# Mutating a minibinder against a nucleotidyltransferase domain protein

The starting design is a 63-residue minibinder that lays two helices against its target, a bacterial polymerase beta nucleotidyltransferase domain-containing protein. All structures and binding outcomes here are computed predictions, with nothing measured at the bench.

Target sequence: MIKTYAVPAIINEKVRKYFEAILPSSEIITVYIFGSQVRGSIQNASDIDIAILFDEPAYKNDPIGTSAPAYLAATRVGLATALETDVTILNTASLEIAYEVITSGICLVNTDEEKKITYEITLRGMYYDFKPFLEEIRSECIASL

Starting design: ELTPEEEARAALKALRLFRRRVARSGDLSSASTERVYEVFAGFYEEALVLAELERRRRRRRRR

Backbone model:
């Protein structure tokens, strides 16, 4: 039986360390961890799923330049924890993934509380508006939960 | 704590993660491709310089 668990302190520490290190020159609003590390699957080889929200005008103006330092920070976390990392950019993520991040994930870095709150409220509203249609499309996936 | 060699590996892994994400979500123009390599090559080259300086310091200090 797999037990629900809190994210290991080392993962939280390294995520904060490496993402905070790039904040002075970044357009990061928030950094979350989510997925298997947060859901409590603590078996070996679990990836660290990292989601980042960037300032929308900055990201749209230069998606590559705005996001590249975050990919470097994520791989630094992976090397420091001996785990693989994956990156999700919330600015372009699917509605379902973004909803999982904001409702089940853990926010470890927050540079602008007002923008964070606005983003999450807006996303929750969008998710609830489309939830009936999403469930209709995903009936087989729902049966497996 | 990451060594300069680990920083160089981080830069290469970051490029791989970026390419995997872009392949999944969208197209790359040739201008975008050039910018991707320019940015990540900068990270990698900086890490290699630091790694070489560290190797020279270690040789001078150890024996």
């Amino acid at each position: 039986m797999i037990k629900t668990y809190a994210v290991p302190a080392i993962i939280n520490e390294k995520v904060r360390k490496y993402f905070e290190a790039i904040l002075p020159s970044s357009e990061i609003i928030t950094v979350y961890i989510f997925g298997s590390q947060v859901r409590g699957s603590i078996q070996n080889a679990s990836d660290i799923d990292i989601a980042i929200l960037f300032d929308e005008p900055a990201y749209k103006n230069d998606p590559i330049g705005t996001s590249a330092p975050a990919y470097l920070a994520a791989t630094r976390v992976g090397l420091a924890t001996a785990l693989e990392t994956d990156v999700t950019i919330l600015n372009t993520a699917s509605l379902e993934i973004a909803y999982e991040v904001i409702t089940s994930g853990i926010c470890l870095v927050n540079t602008d509380e007002e923008k964070k709150i606005t983003y999450e409220i807006t996303l929750r509203g969008m998710y609830y508006d489309f939830k009936p249609f999403l469930e209709e499309i995903r009936s087989e996936c729902i049966a497996s939960l | 704590e990451l060594t300069p060699e680990e920083e160089a590996r981080a830069a290469l892994k970051a490029l791989r993660l970026f390419r995997r994400r872009v392949a999944r979500s969208g197209d790359l123009s040739s201008a975008s491709t050039e910018r991707v390599y320019e940015v990540f090559a900068g990270f990698y080259e900086e890490a290699l310089v630091l790694a070489e300086l560290e190797r020279r310091r270690r040789r001078r200090r150890r024996r």

The binder's opening loop sets Leu2 among target Tyr18, Arg76, Leu79 and Ala80. Its first helix runs along target Tyr71, Leu72, Thr75 and Leu79 and reaches a strand at Asp86 and Val87. Its second helix covers target Ile64, Ala68 and Pro69, and salt bridges border this largely nonpolar surface.

Each new design mutates the working design, meaning the best binder so far, and is judged against it. Mutations carry forward only when the prediction improves.

## 1. What happens with L2A and F40Y?

The pair is predicted to be very damaging and is dropped. Binder Leu2 had nestled against target Tyr18, Arg76, Leu79 and Ala80, and binder Phe40 against target Ala68 and Tyr71. The mutant cannot be placed reliably, but alanine may leave a gap, while tyrosine may bury a hydroxyl without a partner.

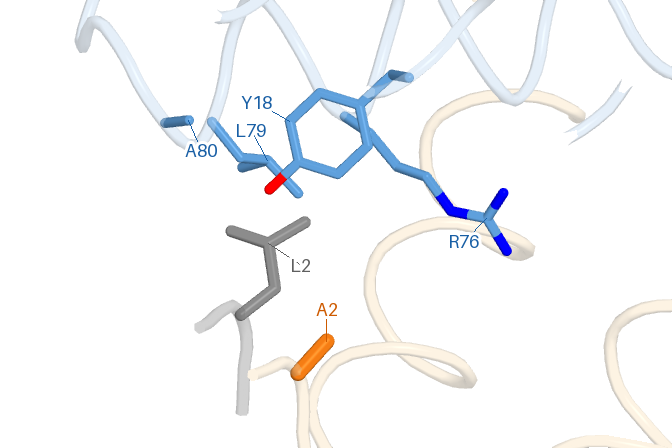
L2A near target Tyr18, Arg76, Leu79 and Ala80, with the old side chain gray, the new one orange and target residues blue. Only one of the repeated predictions is pictured each time, with dashes for its possible hydrogen bonds; some don't hold up in repeat predictions, and the text doesn't count them.

## 2. How do E1D and F43L fare?

Together they are predicted to be harmful, so the starting design stays. Binder Glu1 had formed a salt bridge with target Lys17, and binder Phe43 had covered target Ala68, Pro69 and Leu72. The new arrangement is uncertain, though either smaller side chain could fall short of its partners.

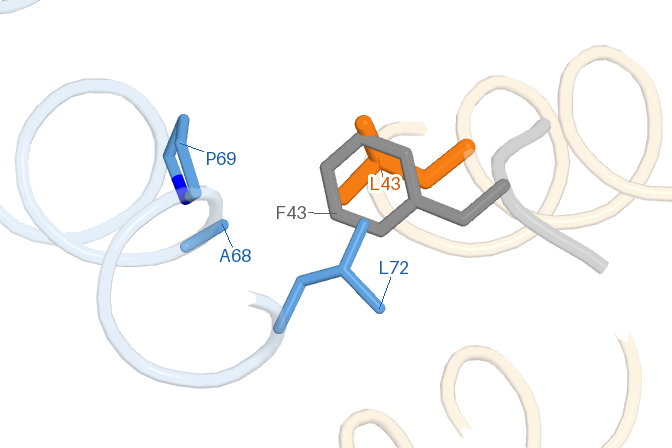
F43L beside target Ala68, Pro69 and Leu72.

## 3. What do A11F and K13N do?

This design is predicted to be damaging and is set aside. Binder Ala11 had only grazed target Leu72, while binder Lys13 lay against target Thr75 and paired with Glu84. With no dependable model of the mutant complex, crowding by the ring and loss of the charge pair both remain possible causes.

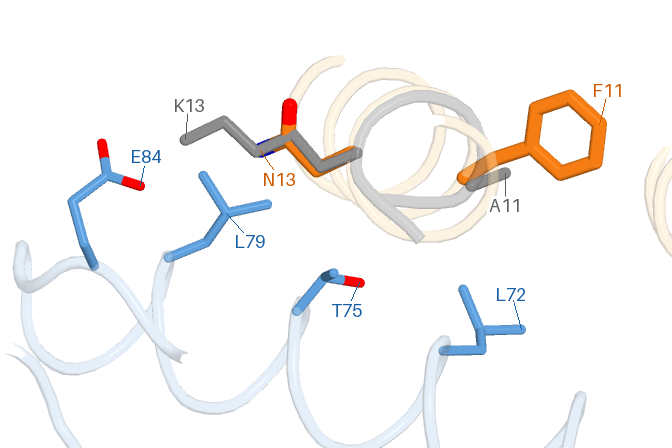
K13N and A11F with target Leu72, Thr75, Leu79 and Glu84.

## 4. What follows from A14G and F18W?

The predicted effect is harmful, and neither mutation is kept. Binder Ala14 had touched target Tyr71 and Leu72, and binder Phe18 target Ile64 and Tyr71. Tryptophan may be too bulky here, but the mutant's position is unclear and the two effects cannot be separated.

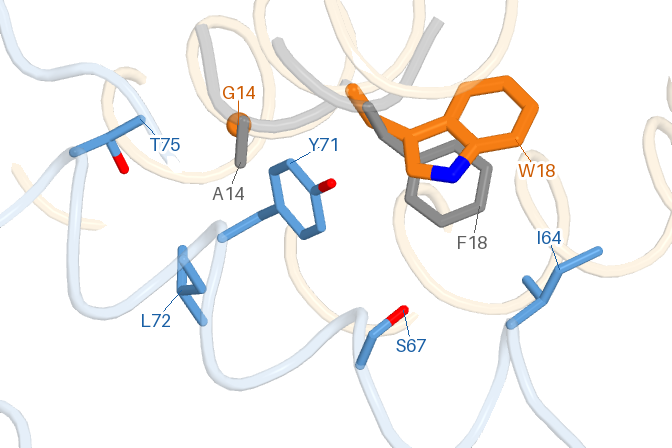
F18W and A14G with target Ile64, Ser67, Tyr71, Leu72 and Thr75.

## 5. How does the binder respond to R35I and F43L?

These mutations are predicted to be damaging and are discarded. Binder Arg35 had paired with target Asp62 and leaned on Ile64, and isoleucine cannot make that salt bridge. Binder Leu43 may also cover less of target Ala68, Pro69 and Leu72, although no reliable structure confirms it.

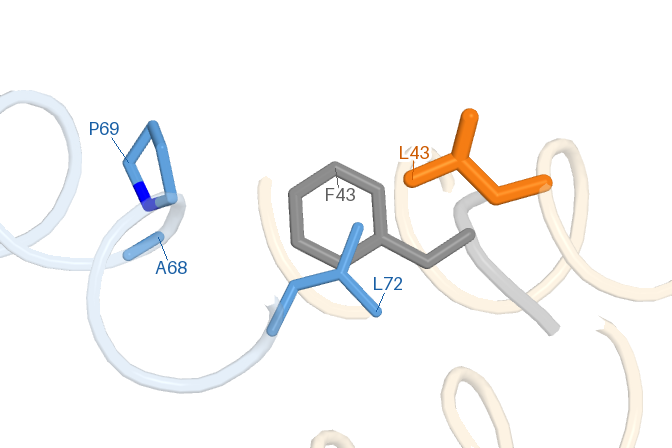
F43L facing target Ala68, Pro69 and Leu72.

## 6. What comes of A11M and V39I?

The pair is predicted to be advantageous and enters the working design. Binder Ala11 had scarcely reached target Leu72, whereas methionine rests against it. Binder Val39 had only brushed target Ala68, whereas isoleucine meets target Ile64. Larger nonpolar side chains plausibly fill spare room, though neither can be credited alone.

Other contacts shift too. Binder Phe18 gains target Ser67 and Ala68, and binder Arg21 moves its hydrogen bond from the target's Val87 backbone to Thr92. Binder Val36 loses target Ile64, and binder Phe40 loses target Tyr71.

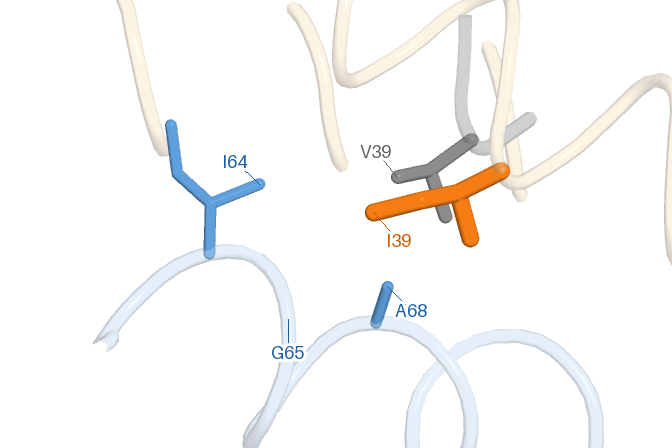
V39I near target Ile64, Gly65 and Ala68.

## 7. What is the effect of M11V and F18H?

They are predicted to be very harmful, so design 6 stands. Binder Met11 had reached target Leu72, and binder Phe18 had fitted among target Ile64, Ser67, Ala68 and Tyr71. No trustworthy arrangement emerges. Valine is shorter and less suited to a helix, and histidine's polar ring may fit the site poorly.

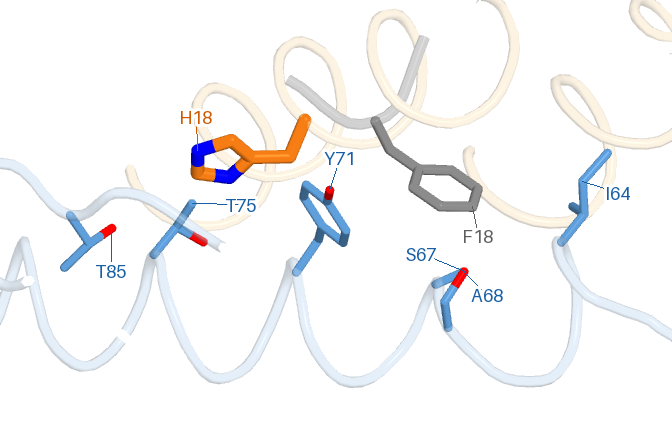
F18H laid onto the earlier design's pose, near target Ile64, Ser67, Ala68 and Tyr71.

## 8. Where do D27E and I39V lead?

This combination is predicted to be strongly damaging and is dropped. Binder Asp27, in a loop, had skimmed target Ile64, while binder Ile39 sat firmly against it. Returning to valine probably gives up that packing, but the binding geometry is unresolved and the glutamate may contribute.

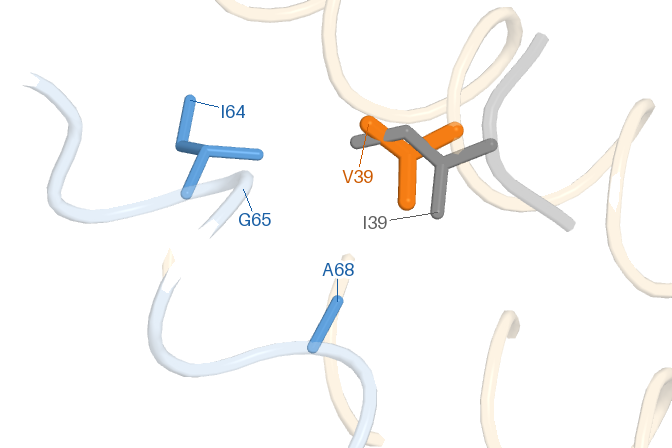
I39V near target Ile64, Gly65 and Ala68.

## 9. What happens with R21K and F40L?

The prediction is very harmful, leaving the working design unchanged. Binder Arg21 had lain against target Tyr71 and hydrogen-bonded to Thr92, and binder Phe40 had covered target Ala68. The mutant's placement is doubtful. Lysine keeps the charge and leucine the nonpolar character, which suggests that shape or reach matters at one site or both.

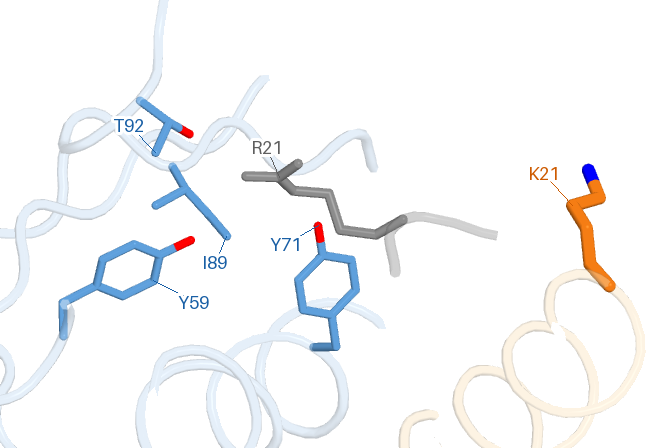
R21K laid onto the earlier design's pose, with target Tyr59, Tyr71, Ile89 and Thr92.

## 10. How do R35K and F43L fare?

Together they are predicted to be severely damaging and are not retained. Lysine could in principle preserve binder Arg35's salt bridge to target Asp62, while leucine removes the ring that spanned target Ala68, Pro69 and Leu72. The modelled complex is too uncertain to show which contacts survive.

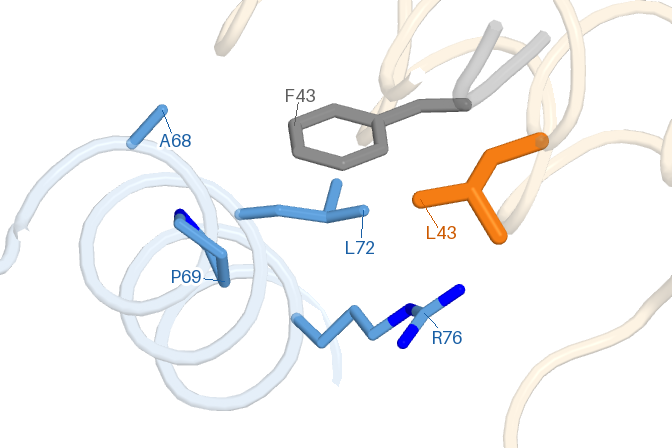
F43L with target Ala68, Pro69, Leu72 and Arg76.

## 11. What do F18I and R21N do?

This design is predicted to be helpful and becomes the working design. Binder Ile18 keeps phenylalanine's contacts with target Ala68 and Tyr71 but gives up Ile64 and Ser67. Binder Asn21 still lies against target Tyr71, and replaces arginine's hydrogen bond to target Thr92 with bonds to Tyr71 and the Val87 backbone. A short amide, able to donate and accept hydrogen bonds, may suit this spot, though its effect is not isolated.

Elsewhere, binder Val36 regains target Ile64, while binder Ala14, Ile39 and Phe40 lose target Thr75, Ile64 and Ala68, respectively.

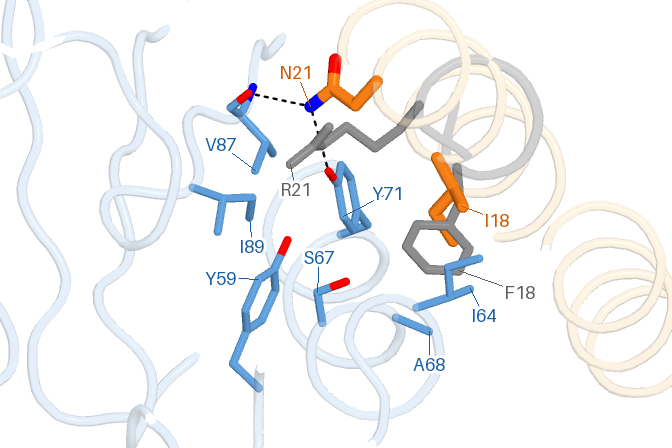
F18I and R21N among target Ile64, Ser67, Ala68, Tyr71 and Val87.

## 12. What follows from A14G and I18Q?

The mutations are predicted to be advantageous, and both carry forward. Binder Gln18 retains isoleucine's contacts with target Ala68 and Tyr71 and adds hydrogen bonds to target Ser67 and the Ile64 backbone. Binder Gly14 only grazes target Tyr71 and Thr75, where alanine had pressed against Tyr71 and Leu72. Binder Ala10 gains target Leu79, and binder Ile39 and Phe40 recover target Ile64 and Ala68, respectively.

A14G also appeared in design 4, so the contrast points toward glutamine's hydrogen bonds, although the surrounding sequence differs too.

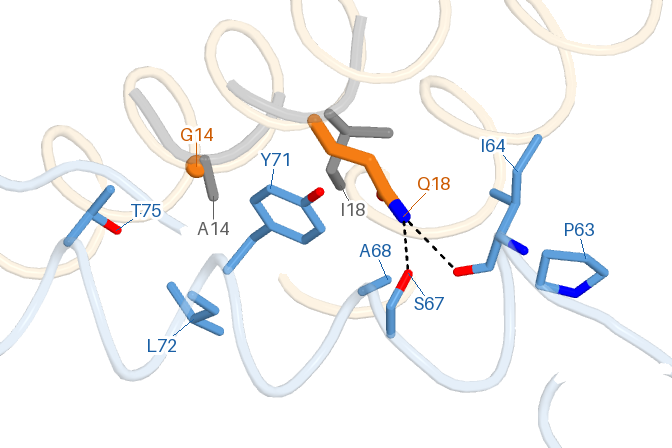
I18Q and A14G among target Ile64, Ser67, Ala68, Tyr71, Leu72 and Thr75.

## 13. What comes of S32Q and F43L?

The pair is predicted to be very harmful, so design 12 stands. Binder Ser32 had made only glancing contact with target Ile64, and binder Phe43 had spanned target Ala68, Pro69 and Leu72. The new fit is uncertain, but F43L has now fared poorly with several different partners, suggesting that the ring matters.

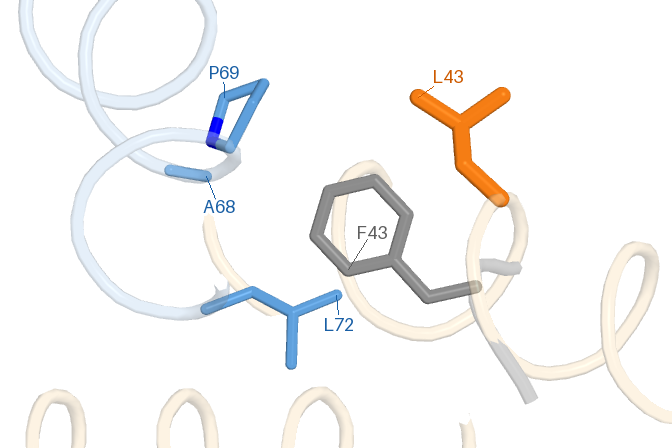
F43L laid onto the earlier design's pose, beside target Ala68, Pro69 and Leu72.

## 14. How does the binder respond to A8V and L53E?

They are predicted to be tolerated, with essentially no change, and are not adopted. Neither binder position touches the target consistently before or after mutation, which probably explains why even a new charge makes so little difference.

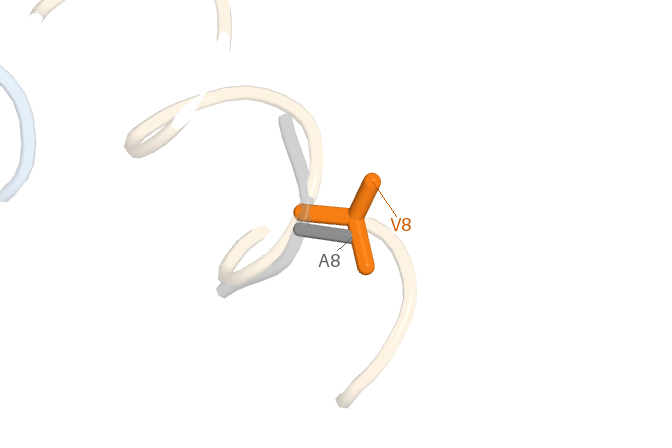
A8V, with no target residue close enough to be drawn.

## 15. What is the effect of K13A and F43E?

This design is predicted to be highly damaging and is discarded. Binder Lys13 had stretched along target Thr75 and Leu79, a reach alanine lacks. Replacing binder Phe43 with glutamate would put a charge against nonpolar target Ala68, Pro69 and Leu72. Both explanations are inferences, since the mutant has no reliable placement.

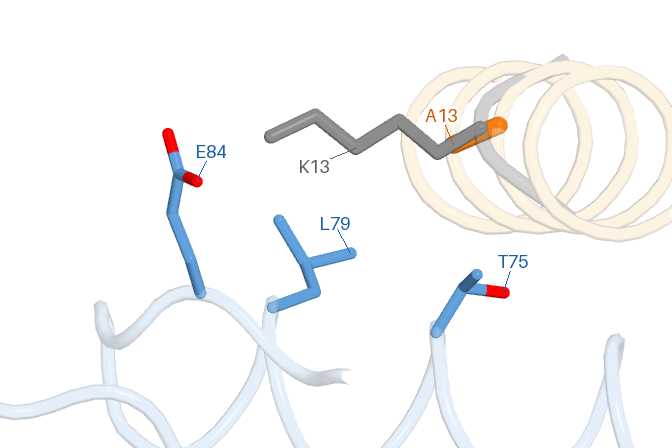
K13A near target Thr75, Leu79 and Glu84.

## 16. Where do N21D and V22L lead?

A very harmful effect is predicted, and neither is kept. Binder Asn21 had hydrogen-bonded to target Tyr71 and the Val87 backbone, while binder Val22 touched target Ile64. The new geometry is unresolved, but aspartate adds charge and loses the amide's hydrogen-bond donor, and leucine may crowd its neighbors.

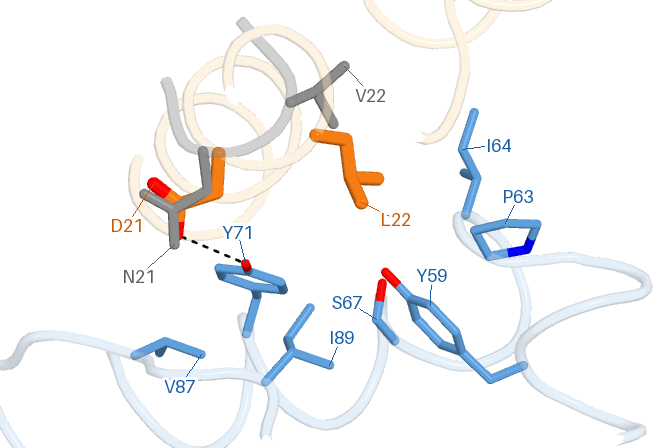
N21D and V22L with target Ile64, Ser67, Tyr71 and Val87.

## 17. What happens with L2N and S32G?

They are predicted to be severely damaging and are dropped. Polar asparagine probably cannot replace binder Leu2 among target Tyr18, Arg76, Leu79 and Ala80. Binder Ser32 had hardly touched target Ile64, but glycine could loosen the binder's second helix. No dependable structure distinguishes these possibilities.

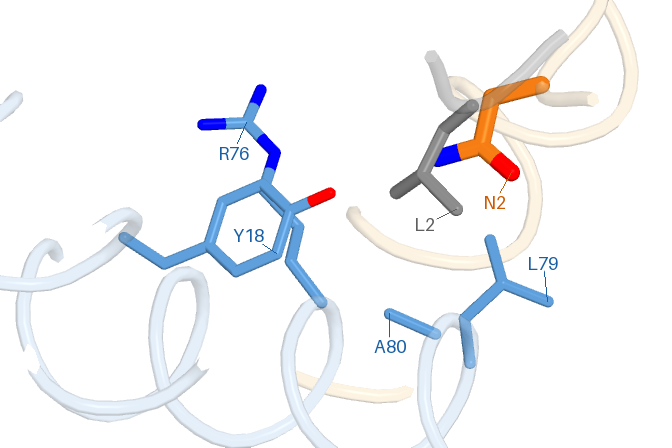
L2N among target Tyr18, Arg76, Leu79 and Ala80.

## 18. How do L17Q and Q18F fare?

The combination is predicted to be very harmful and is set aside. Binder Leu17 had offered target Tyr71 a nonpolar surface, which glutamine may supply less well. Restoring binder Phe18 removes the amide that bonded to target Ser67 and the Ile64 backbone. Either could matter, and how the mutant sits is unclear.

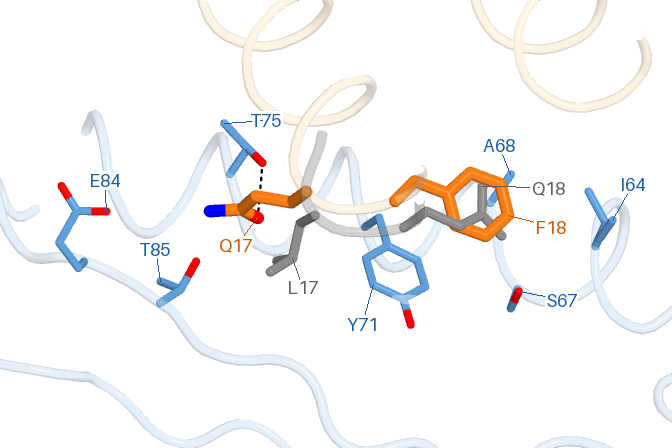
Q18F and L17Q near target Ile64, Ser67, Ala68, Tyr71 and Thr75.

## 19. What do E6Q and Q18H do?

Together they are predicted to be strongly damaging, so the working design is unchanged. Binder Glu6 had rested on target Leu79, and glutamine keeps its size but removes its charge. Histidine's rigid ring may miss binder Gln18's hydrogen bonds to target Ser67 and the Ile64 backbone, though the complex is too uncertain to tell.

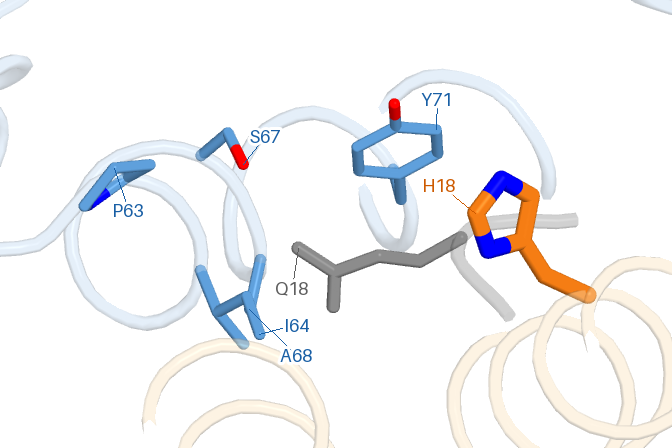
Q18H laid onto the earlier design's pose, near target Pro63, Ile64, Ser67, Ala68 and Tyr71.

## The resulting design

Design 12 is the best overall, carrying A11M, A14G, F18Q, R21N and V39I relative to the start. It is predicted to be far better than the starting design, and its interface is modelled with confidence.

Final sequence: ELTPEEEARAMLKGLRLQRRNVARSGDLSSASTERVYEIFAGFYEEALVLAELERRRRRRRRR

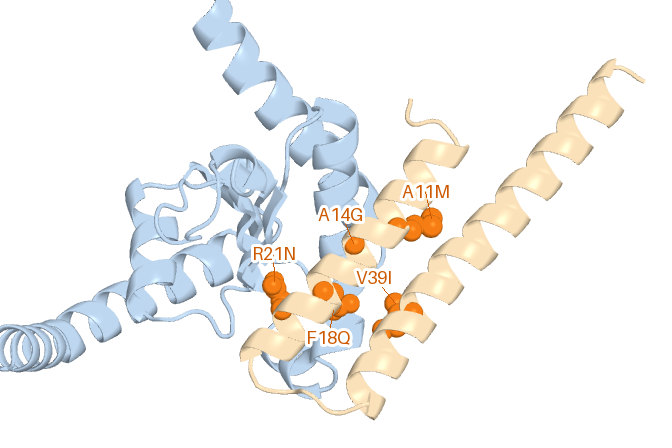
The whole final complex, with the target pale blue, the binder pale orange and side chains that differ from the start as orange spheres.

## What this target wants from a binder

The predictions favor broad nonpolar coverage of the target's helical surface. That means binder Leu2 against target Tyr18, Arg76, Leu79 and Ala80, binder Met11 on target Leu72, and binder Leu17 on target Tyr71. On the second helix, it means binder Ile39 at target Ile64 and Ala68, binder Phe40 at target Ala68, and the ring of binder Phe43 across target Ala68, Pro69 and Leu72.

They also favor neutral amides where the target offers hydrogen bonds: binder Gln18 for target Ser67 and the Ile64 backbone, and binder Asn21 for target Tyr71 and the Val87 backbone. Around the edge, binder Glu1, Glu7, Arg20 and Arg35 pair with target Lys17, Arg76, Asp86 and Asp62, respectively.

The predictions discourage shrinking binder Leu2 or Phe43, making either polar, shortening Lys13, or placing histidine or tryptophan at binder position 18 and aspartate or lysine at 21. Because every design changes two residues at once, each single-position preference remains an inference.